The starting design is a 75-residue minibinder with two helices, set against the small subunit of 3-isopropylmalate dehydratase.

Target sequence: MSIYFSGLMAPLDKNNVDTDQIIPKQFLTSTSREGFDAALFYDWRYLENDEPNPDFILNRPCYQGAQILLTRDNFGCGSSREHAPWALKQYGFEVILAESFADIFFNNCGNNQMLAIALPGDTLEQLFVLSEQHDDIHIDIDLENQTLTSTKFAPISFDIRKDVKERLLSGLDFIGVTETLNPQIDAFEQQLAAERPWQ

Starting binder: SERRRAREAYRRLLRQYIDTLRLLRHALSAQLEAVEQEIAASGSSPELEARAAELEEQIYETSQKISAAQREYWQ

Co-folded model of the target and the binder:
């Protein structure tokens, strides 16, 4: 996780998503930390015949490659499972936005370089409303200044525990951050040149 | 109108650009600090001095872009 991160947001409009829903217990017998991406939300992602469930929001083509999960209250409730952050991370999620997280899940996110951000309920409602209008919401996350920014909404501030922030910052690769940001800056400059409304 | 909406959308885009430039400047500054610490610990070299100069130039250019975008944002 870089200090500055940009990703596509995918909505999961559910409260009380528990660890059995995140990763069903039949996947917990492995001693390997790999292969859990296929297990993520398995009972929702797949039909009885193991074909993708077209009614599950994350299976929509527009959300392929999403790295930011938007959800509601009490995410990660139920039994303690370090496998749950593993499944989320291996699937491609780097950040989870929710109203609250179960304490054990939140701590497990910190141990697995998964950023769990708690936001007020009215802020989450705004984001869910926007997700009904747009399937292309990209969020820029600034861990140092603790802001969420997007073309779709006004900047949002967030809180982060000091120990979590220090842990994430100590693992950062600033050369890699620069390589990520340069293409974004080029894209902004092209868009600004095309859309400048002066005169 | 349409002109007001376009102006407001443009100002939001400018804000995102400024924020992204600030992120870039921070990352470049952290890299420069690391080079300066290596020089202090292990002594300078032509390679380290060239790297520092490159980073300083990039920080300067990024700061110029931030200043210009900020002036446009507040017009």
């Amino acid at each position: 996780m870089s200090i500055y991160f940009s990703g596509l947001m995918a909505p999961l409009d559910k409260n009380n998503v528990d660890t059995d829903q995140i990763i069903p217990k039949q996947f917990l017998t492995s001693t390997s930390r790999e292969g859990f991406d296929a297990a993520l939300f398995y009972d929702w992602r797949y039909l009885e015949n193991d074909e993708p469930n077209p009614d599950f929001i994350l299976n929509r083509p527009c959300y392929q490659g999403a790295q930011i999960l938007l959800t509601r209250d009490n995410f990660g409730c139920g039994s303690s499972r370090e496998h749950a952050p593993w499944a989320l991370k291996q699937y491609g999620f780097e950040v989870i936005l929710a109203e609250s997280f179960a304490d054990i899940f939140f701590n497990n996110c910190g141990n697995n370089q998964m950023l769990a951000i708690a936001l007020p309920g009215d802020t989450l409602e705004q984001l869910f409303v926007l997700s009904e209008q747009h399937d292309d919401i990209h969020i820029d996350i600034d861990l140092e200044n603790q802001t969420l920014t997007s073309t779709k909404f006004a900047p949002i501030s967030f809180d982060i525990r000091k120990d979590v922030k220090e842990r994430l910052l100590s693992g950062l690769d600033f050369i890699g951050v620069t390589e990520t940001l340069n293409p974004q800056i080029d894209a902004f400059e092209q868009q600004l040149a095309a859309e400048r409304p002066w005169q | 109108s349409e002109r007001r909406r376009a102006r407001e959308a443009y100002r939001r885009l400018l804000r995102q650009y400024i924020d992204t430039l600030r992120l870039l400047r921070h990352a470049l500054s952290a890299q420069l600090e690391a080079v300066e610490q290596e020089i202090a610990a292990s002594g300078s070299s032509p390679e380290l001095e060239a790297r520092a100069a490159e980073l300083e130039e990039q920080i300067y250019e990024t700061s110029q872009k931030i200043s210009a975008a900020q002036r446009e944002y507040w017009q």

The binder's first helix does most of the touching. Its Tyr10, Leu13, Leu14, Tyr17, Thr20 and Leu21 cover a helical stretch of the target that presents Ile185, Phe188 and Leu192, while its Ala27, Ala30 and Gln31 meet target Phe174. From the second helix, Lys65 and Glu72 form salt bridges with target Glu189 and Arg196, respectively.

All structures and binding outcomes here are computed predictions, not measurements. Each round mutates the template, meaning the best binder so far.

## Round 1: Glu33Tyr and Trp74Asn

Neither Glu33 nor Trp74 of the binder touches the target steadily. Is a variant with Glu33Tyr and Trp74Asn expected to keep, gain or lose binding?

It is expected to lose binding, so the template stays. The binder shifts, Tyr33 meets target Glu144 and Leu169, and Asn74 only grazes target Gln64, Gly65 and Tyr91. Giving up the large tryptophan ring may be the cost, but the two mutations are not tested apart.

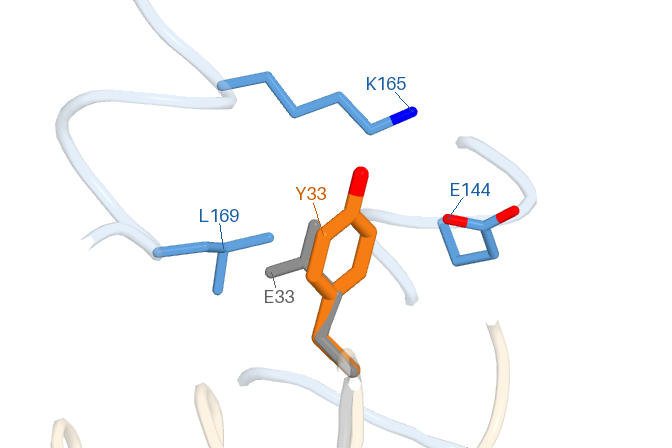
Glu33Tyr near target Glu144, Lys165 and Leu169, with the old binder laid onto the new pose, the old side chain gray, the new one orange and target residues blue. These views use one predicted model apiece and draw its polar contacts as dashes; a bond that most other predictions lack is treated as absent in the text.

## Round 2: Ser29Ala

Ser29Ala removes a hydroxyl from a first-helix residue that has no lasting contact with the target. Would you call that a gain or a loss for binding?

The prediction is a wash, and the serine remains. Although the pose shifts, Ala29 finds no steady partner either, which suggests that this position matters little in this arrangement.

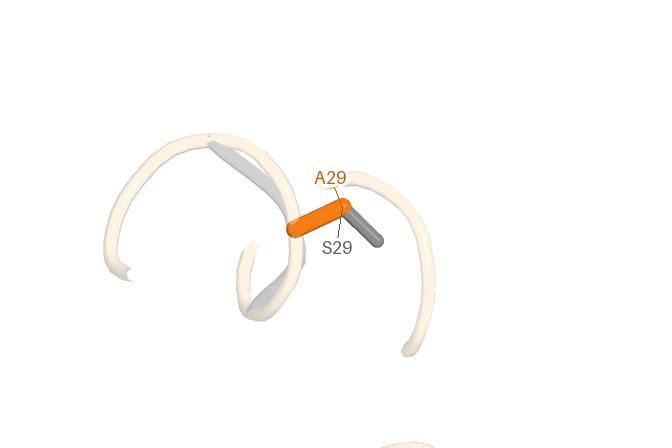
Ser29Ala, with the old binder laid onto the new pose and no target residue close enough to draw.

## Round 3: Lys65Gln

Binder Lys65 pairs its positive charge with target Glu189. Does the Lys65Gln variant bind more tightly than the template?

No, it is predicted to bind less tightly and is set aside. The variant cannot be placed on the target with confidence. Glutamine can make hydrogen bonds but has no charge, so the salt bridge probably helps hold the binder in position.

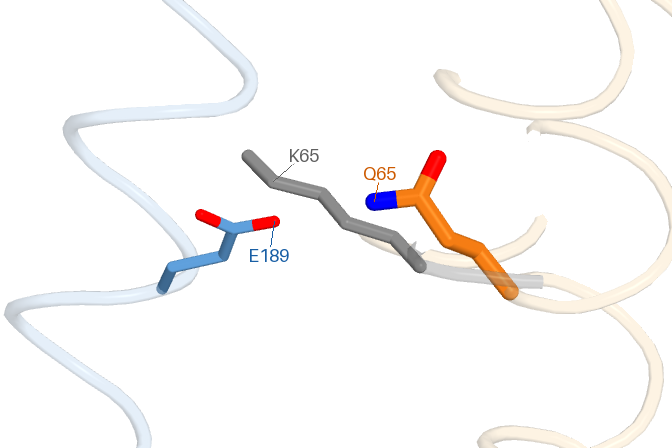
Lys65Gln beside target Glu189.

## Round 4: Tyr10Ala

Binder Tyr10 lies against target Leu192, Glu195, Arg196 and Pro197, and hydrogen-bonds to that arginine. Is Tyr10Ala affinity-enhancing, affinity-reducing or neutral?

It is computed to reduce affinity, so the tyrosine stays. No reliable pose emerges. A methyl group can neither cover the ring's surface nor replace its hydrogen bond, and this end of the helix likely loses an anchor.

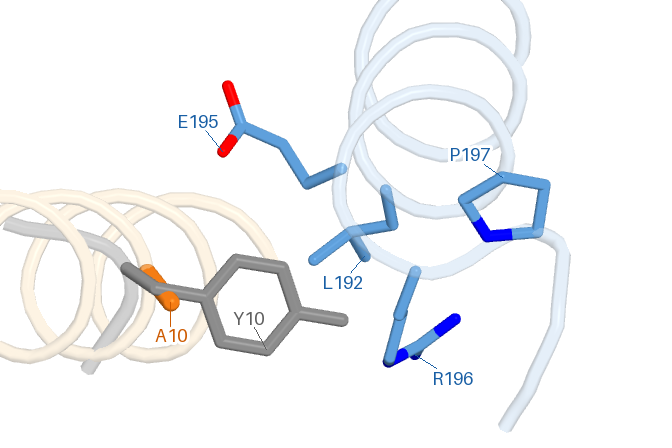
Tyr10Ala among target Leu192, Glu195, Arg196 and Pro197.

## Round 5: Gln16Met and Lys65Glu

Binder Gln16 rests on target Phe188, and Lys65 bridges to target Glu189. With Gln16Met and Lys65Glu together, should binding hold, rise or fall?

Predicted binding falls sharply, and both mutations are dropped. The binder's placement becomes uncertain. Turning an attraction to Glu189 into a repulsion is a plausible cause, consistent with round 3, though the methionine could contribute.

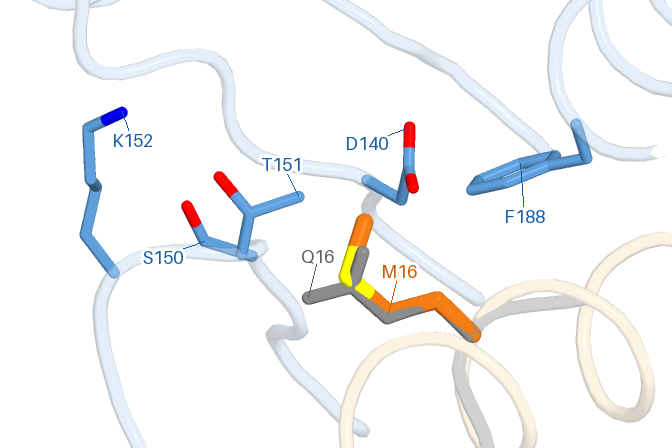
Gln16Met with target Asp140, Ser150, Thr151, Lys152 and Phe188, the variant laid onto the earlier design's pose.

## Round 6: Leu13Met and Tyr17Asn

Binder Leu13 and Tyr17 both press against target Phe188 and Leu192. The leucine also touches target Gln191, and the tyrosine hydrogen-bonds to target Glu189. Do Leu13Met and Tyr17Asn add up to a gain or a loss?

They give a large predicted loss, leaving the template unchanged. There is no trustworthy pose to inspect. Short, polar asparagine seems a poor substitute for a ring on this hydrophobic patch, but its effect cannot be separated from the methionine's.

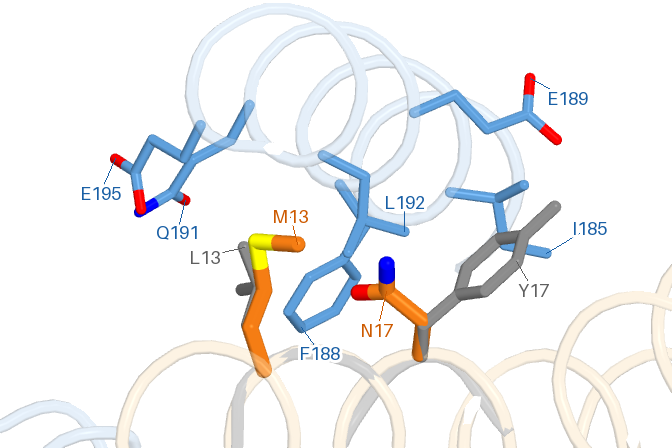
Tyr17Asn and Leu13Met with target Ile185, Phe188, Glu189 and Leu192, the variant laid onto the earlier design's pose.

## Round 7: Leu23Pro

Leu23, in the binder's first helix, touches target Tyr4, Asp142 and Leu181. Does Leu23Pro make binding tighter?

No, modelled binding is about as tight as before, and the leucine is retained. Pro23 keeps only the Leu181 contact, while binder Arg7 reaches target Pro197 and Tyr17 reaches target Ile185. Proline usually strains a helix, but these small adjustments may offset the cost.

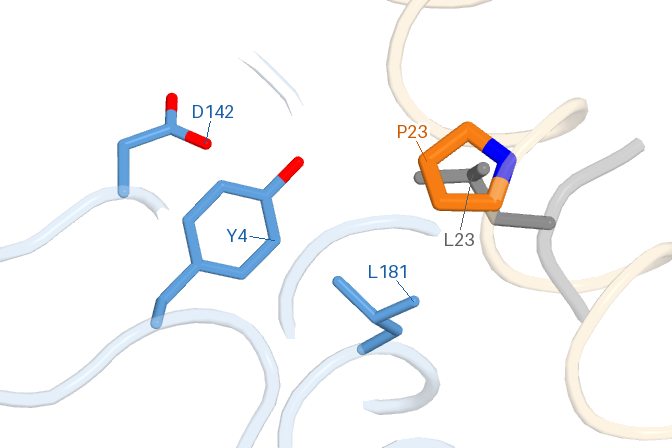
Leu23Pro near target Tyr4, Asp142 and Leu181.

## Round 8: Glu33Tyr and Gln70Leu

Binder Glu33, on the first helix, and Gln70, on the second, both lack a steady target partner. How would you class Glu33Tyr with Gln70Leu: enhancing, reducing or neutral?

The pair is predicted to enhance affinity, and this variant becomes the template. Tyr33 lies against target Lys165 and Leu169, and Leu70 settles on the target loop residues Gly65, Gln67 and Gly92. The pose shifts, giving binder Arg15 a salt bridge to target Asp37 and Arg22 a hydrogen bond to the backbone of target Lys89. Added nonpolar surface probably lets both helices engage more broadly. Neither mutation earns sole credit, and round 1 shows that Tyr33 does not guarantee a gain.

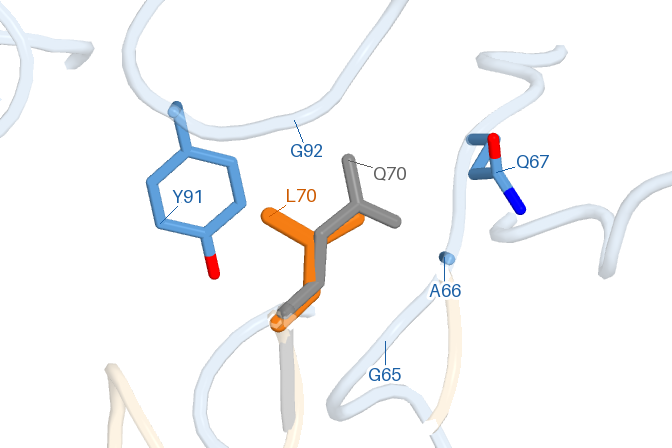
Gln70Leu with target Gly65, Ala66, Gln67, Tyr91 and Gly92, the old binder laid onto the new pose.

## Round 9: Glu36Lys

In the new template, binder Glu36 sits against target Glu144, another negative charge. Is Glu36Lys likely to keep, gain or lose binding?

It is expected to keep about the same binding and is not adopted. Lys36 leans on target Tyr4, while binder Gln31 loses its packing with target Phe174 and Ile175. Any relief from repulsion may be cancelled by such losses elsewhere.

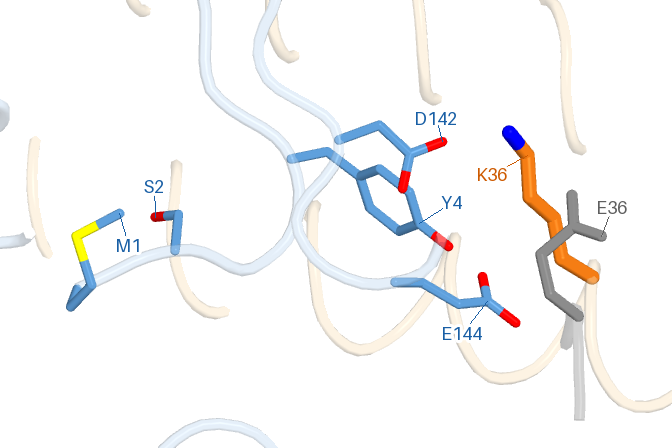
Glu36Lys near target Met1, Ser2, Tyr4, Asp142 and Glu144.

## Round 10: Arg25Tyr

Binder Arg25 lies on target Phe5, hydrogen-bonds to Gln67 and forms a salt bridge with Glu94. In your view, is Arg25Tyr a gain or a loss?

It is a heavy loss in the prediction, so the arginine stays. Tyr25 holds no steady contact, and binder His26 loses its hydrogen bond to the backbone of target Leu168. The site appears to need arginine's combination of reach and positive charge.

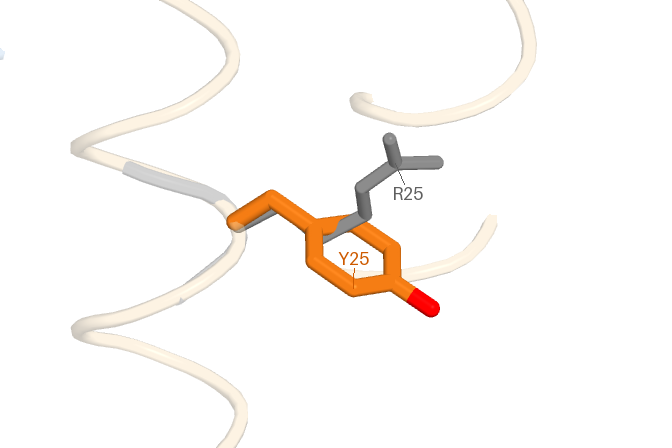
Arg25Tyr, with the old binder laid onto the new pose and no target residue near enough to show.

## Round 11: Arg22Gln and Leu70Arg

Binder Arg22 bonds to the backbone of target Lys89 and Gly92 and pairs with Glu94, while binder Leu70 covers target Gly65, Gln67 and Gly92. Do Arg22Gln and Leu70Arg tighten binding?

No, computed binding is far weaker, and neither is kept. Both new side chains lack steady contacts, the pose moves, and binder Arg15 parts from target Asp37. Glutamine lacks the charge to pair with Glu94, and arginine may fit poorly where leucine lay against the loops. Either or both could be responsible.

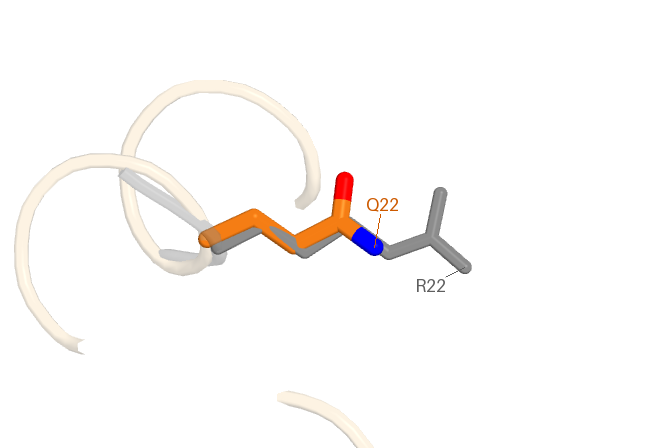
Arg22Gln, with the old binder laid onto the new pose and no target residue within drawing range.

## Round 12: Glu36Asp and Ser63Glu

Binder Glu36 still neighbours target Glu144, and Ser63 hydrogen-bonds to the backbone of target Ser6. Do Glu36Asp and Ser63Glu enhance affinity, reduce it or leave it alone?

They reduce predicted affinity, so the template stands. Asp36 bonds to target Ser2, and Glu63 keeps the Ser6 bond while touching target Phe5. However, binder Tyr60, Ile66 and Ser67 all lose contacts. The longer glutamate may unsettle the second helix, though the aspartate's share is unknown.

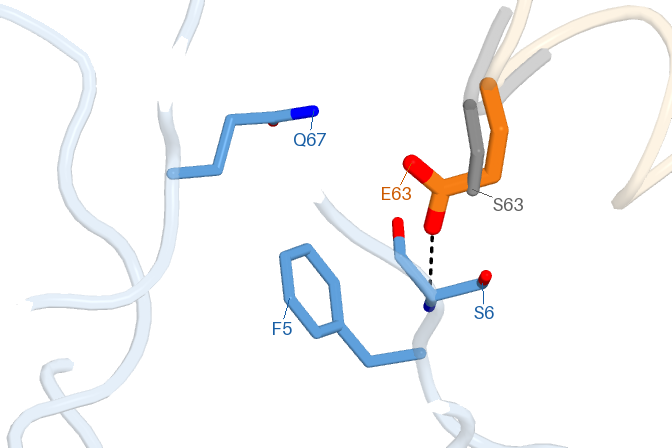
Ser63Glu beside target Phe5, Ser6 and Gln67.

## Round 13: Leu24Arg

Binder Leu24 nestles against target Thr178 and Ile185. Would you expect Leu24Arg to keep, gain or lose binding?

It is predicted to lose binding and is discarded. Arg24 still touches Ile185 and adds a hydrogen bond to target Asn182, but leaves Thr178. The new bond probably does not repay the cost of putting a charge in a largely nonpolar spot.

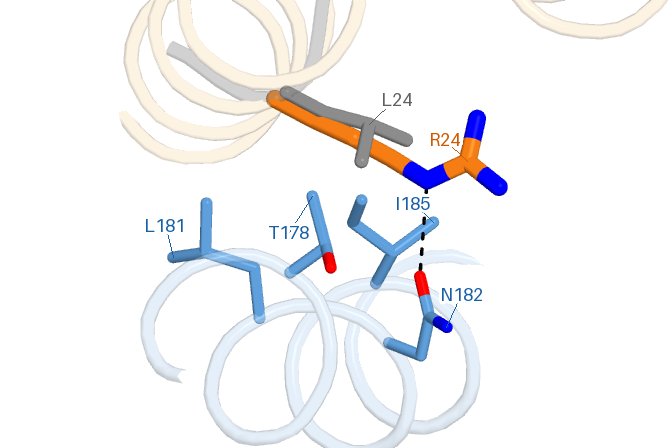
Leu24Arg among target Thr178, Leu181, Asn182 and Ile185.

## Round 14: Ser29Ala

In the current template, binder Ser29 hydrogen-bonds to the backbone of target Tyr4. Is Ser29Ala a gain or a loss here?

It is a predicted gain, and Ala29 joins the template. The alanine only brushes target Tyr4 and Leu169, but binder Tyr33 gains contact with target Glu166, and the charge of Glu36 no longer sits close to that of target Glu144. Removing the hydroxyl may let these neighbours settle. The same mutation is neutral in round 2, so its value seems to depend on the surrounding interface.

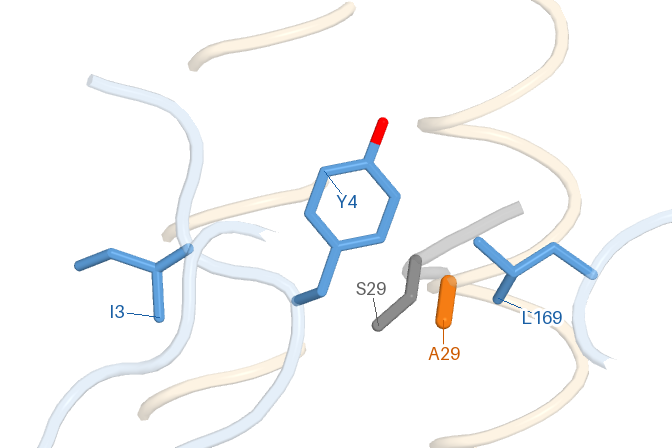
Ser29Ala near target Ile3, Tyr4 and Leu169.

## Round 15: Ala30Pro

Binder Ala30 touches target Leu169 and Phe174. Does the Ala30Pro variant hold on more tightly than the template?

No, it is modelled as roughly equal, and the alanine stays. Pro30 keeps both partners, while other contacts come and go. Its compact, nonpolar ring apparently suits the spot about as well, despite proline's usual cost in a helix.

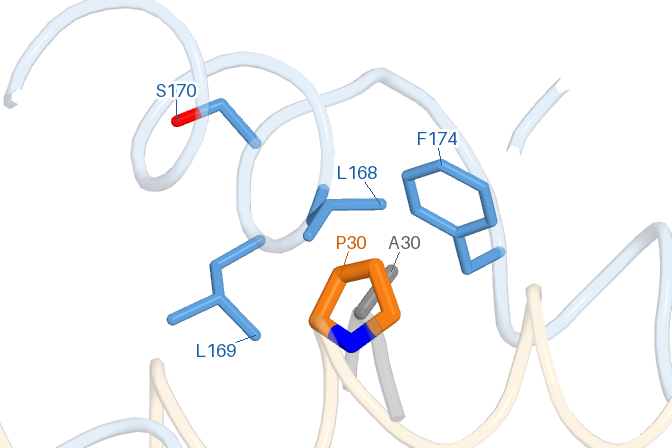
Ala30Pro with target Leu168, Leu169, Ser170 and Phe174.

## Round 16: Tyr33His

Binder Tyr33 spreads across target Tyr4, Lys165, Glu166 and Leu169. Is Tyr33His enhancing, reducing or neutral for affinity?

It is computed to be affinity-reducing, so the tyrosine is kept. His33 hydrogen-bonds to target Glu144 but retains only Leu169 of the former partners. The smaller, more polar ring likely covers too little of this surface.

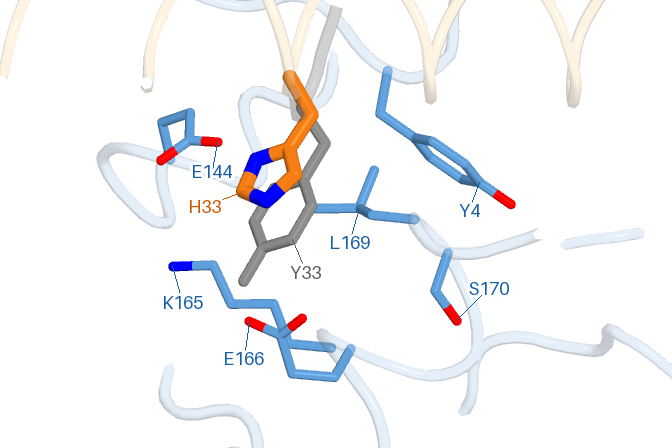
Tyr33His among target Tyr4, Glu144, Lys165, Glu166 and Leu169.

## What the target wants

The best design overall is the template from round 14. It carries Ser29Ala, Glu33Tyr and Gln70Leu, has a confidently modelled interface, and is predicted to bind far better than the start.

Final binder: SERRRAREAYRRLLRQYIDTLRLLRHALAAQLYAVEQEIAASGSSPELEARAAELEEQIYETSQKISAALREYWQ

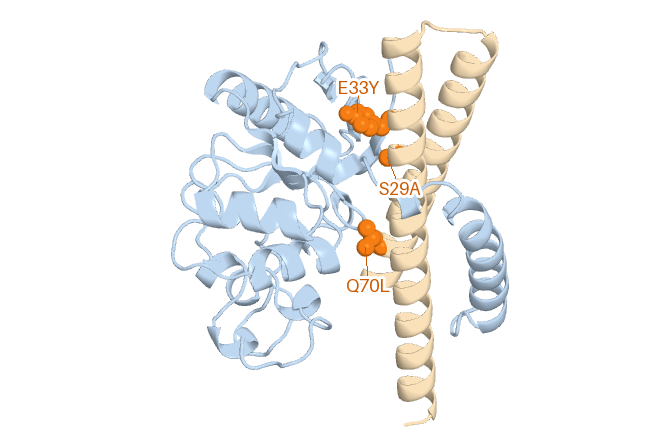
The whole final complex, with the target pale blue, the binder pale orange and the side chains that differ from the start as orange spheres.

The predictions favor a first helix that lays aromatic and aliphatic side chains along target Ile185, Phe188 and Leu192. Binder Tyr10 and Leu24 have direct support, while Leu13 and Tyr17 are supported only as a pair. Around this core, they favor positive charges facing target acids: Lys65 for Glu189, and Arg25, probably with Arg22, for Glu94.

They also favor broadening the interface with a large ring at binder position 33, near target Lys165 and Leu169, together with a nonpolar residue at 70 against the loops around target Gly65 and Gly92. Once those are present, alanine is preferred to serine at 29. Keeping Trp74, which now rests on target Asp37 and Tyr91, and a small residue at 63 looks prudent, though that evidence comes from paired mutations. Proline at 23 or 30 and lysine at 36 are tolerated without predicted benefit.

The changes to avoid, by these predictions, are shrinking the interface tyrosines, removing or reversing the paired positive charges, and trading nonpolar packing for a new hydrogen bond.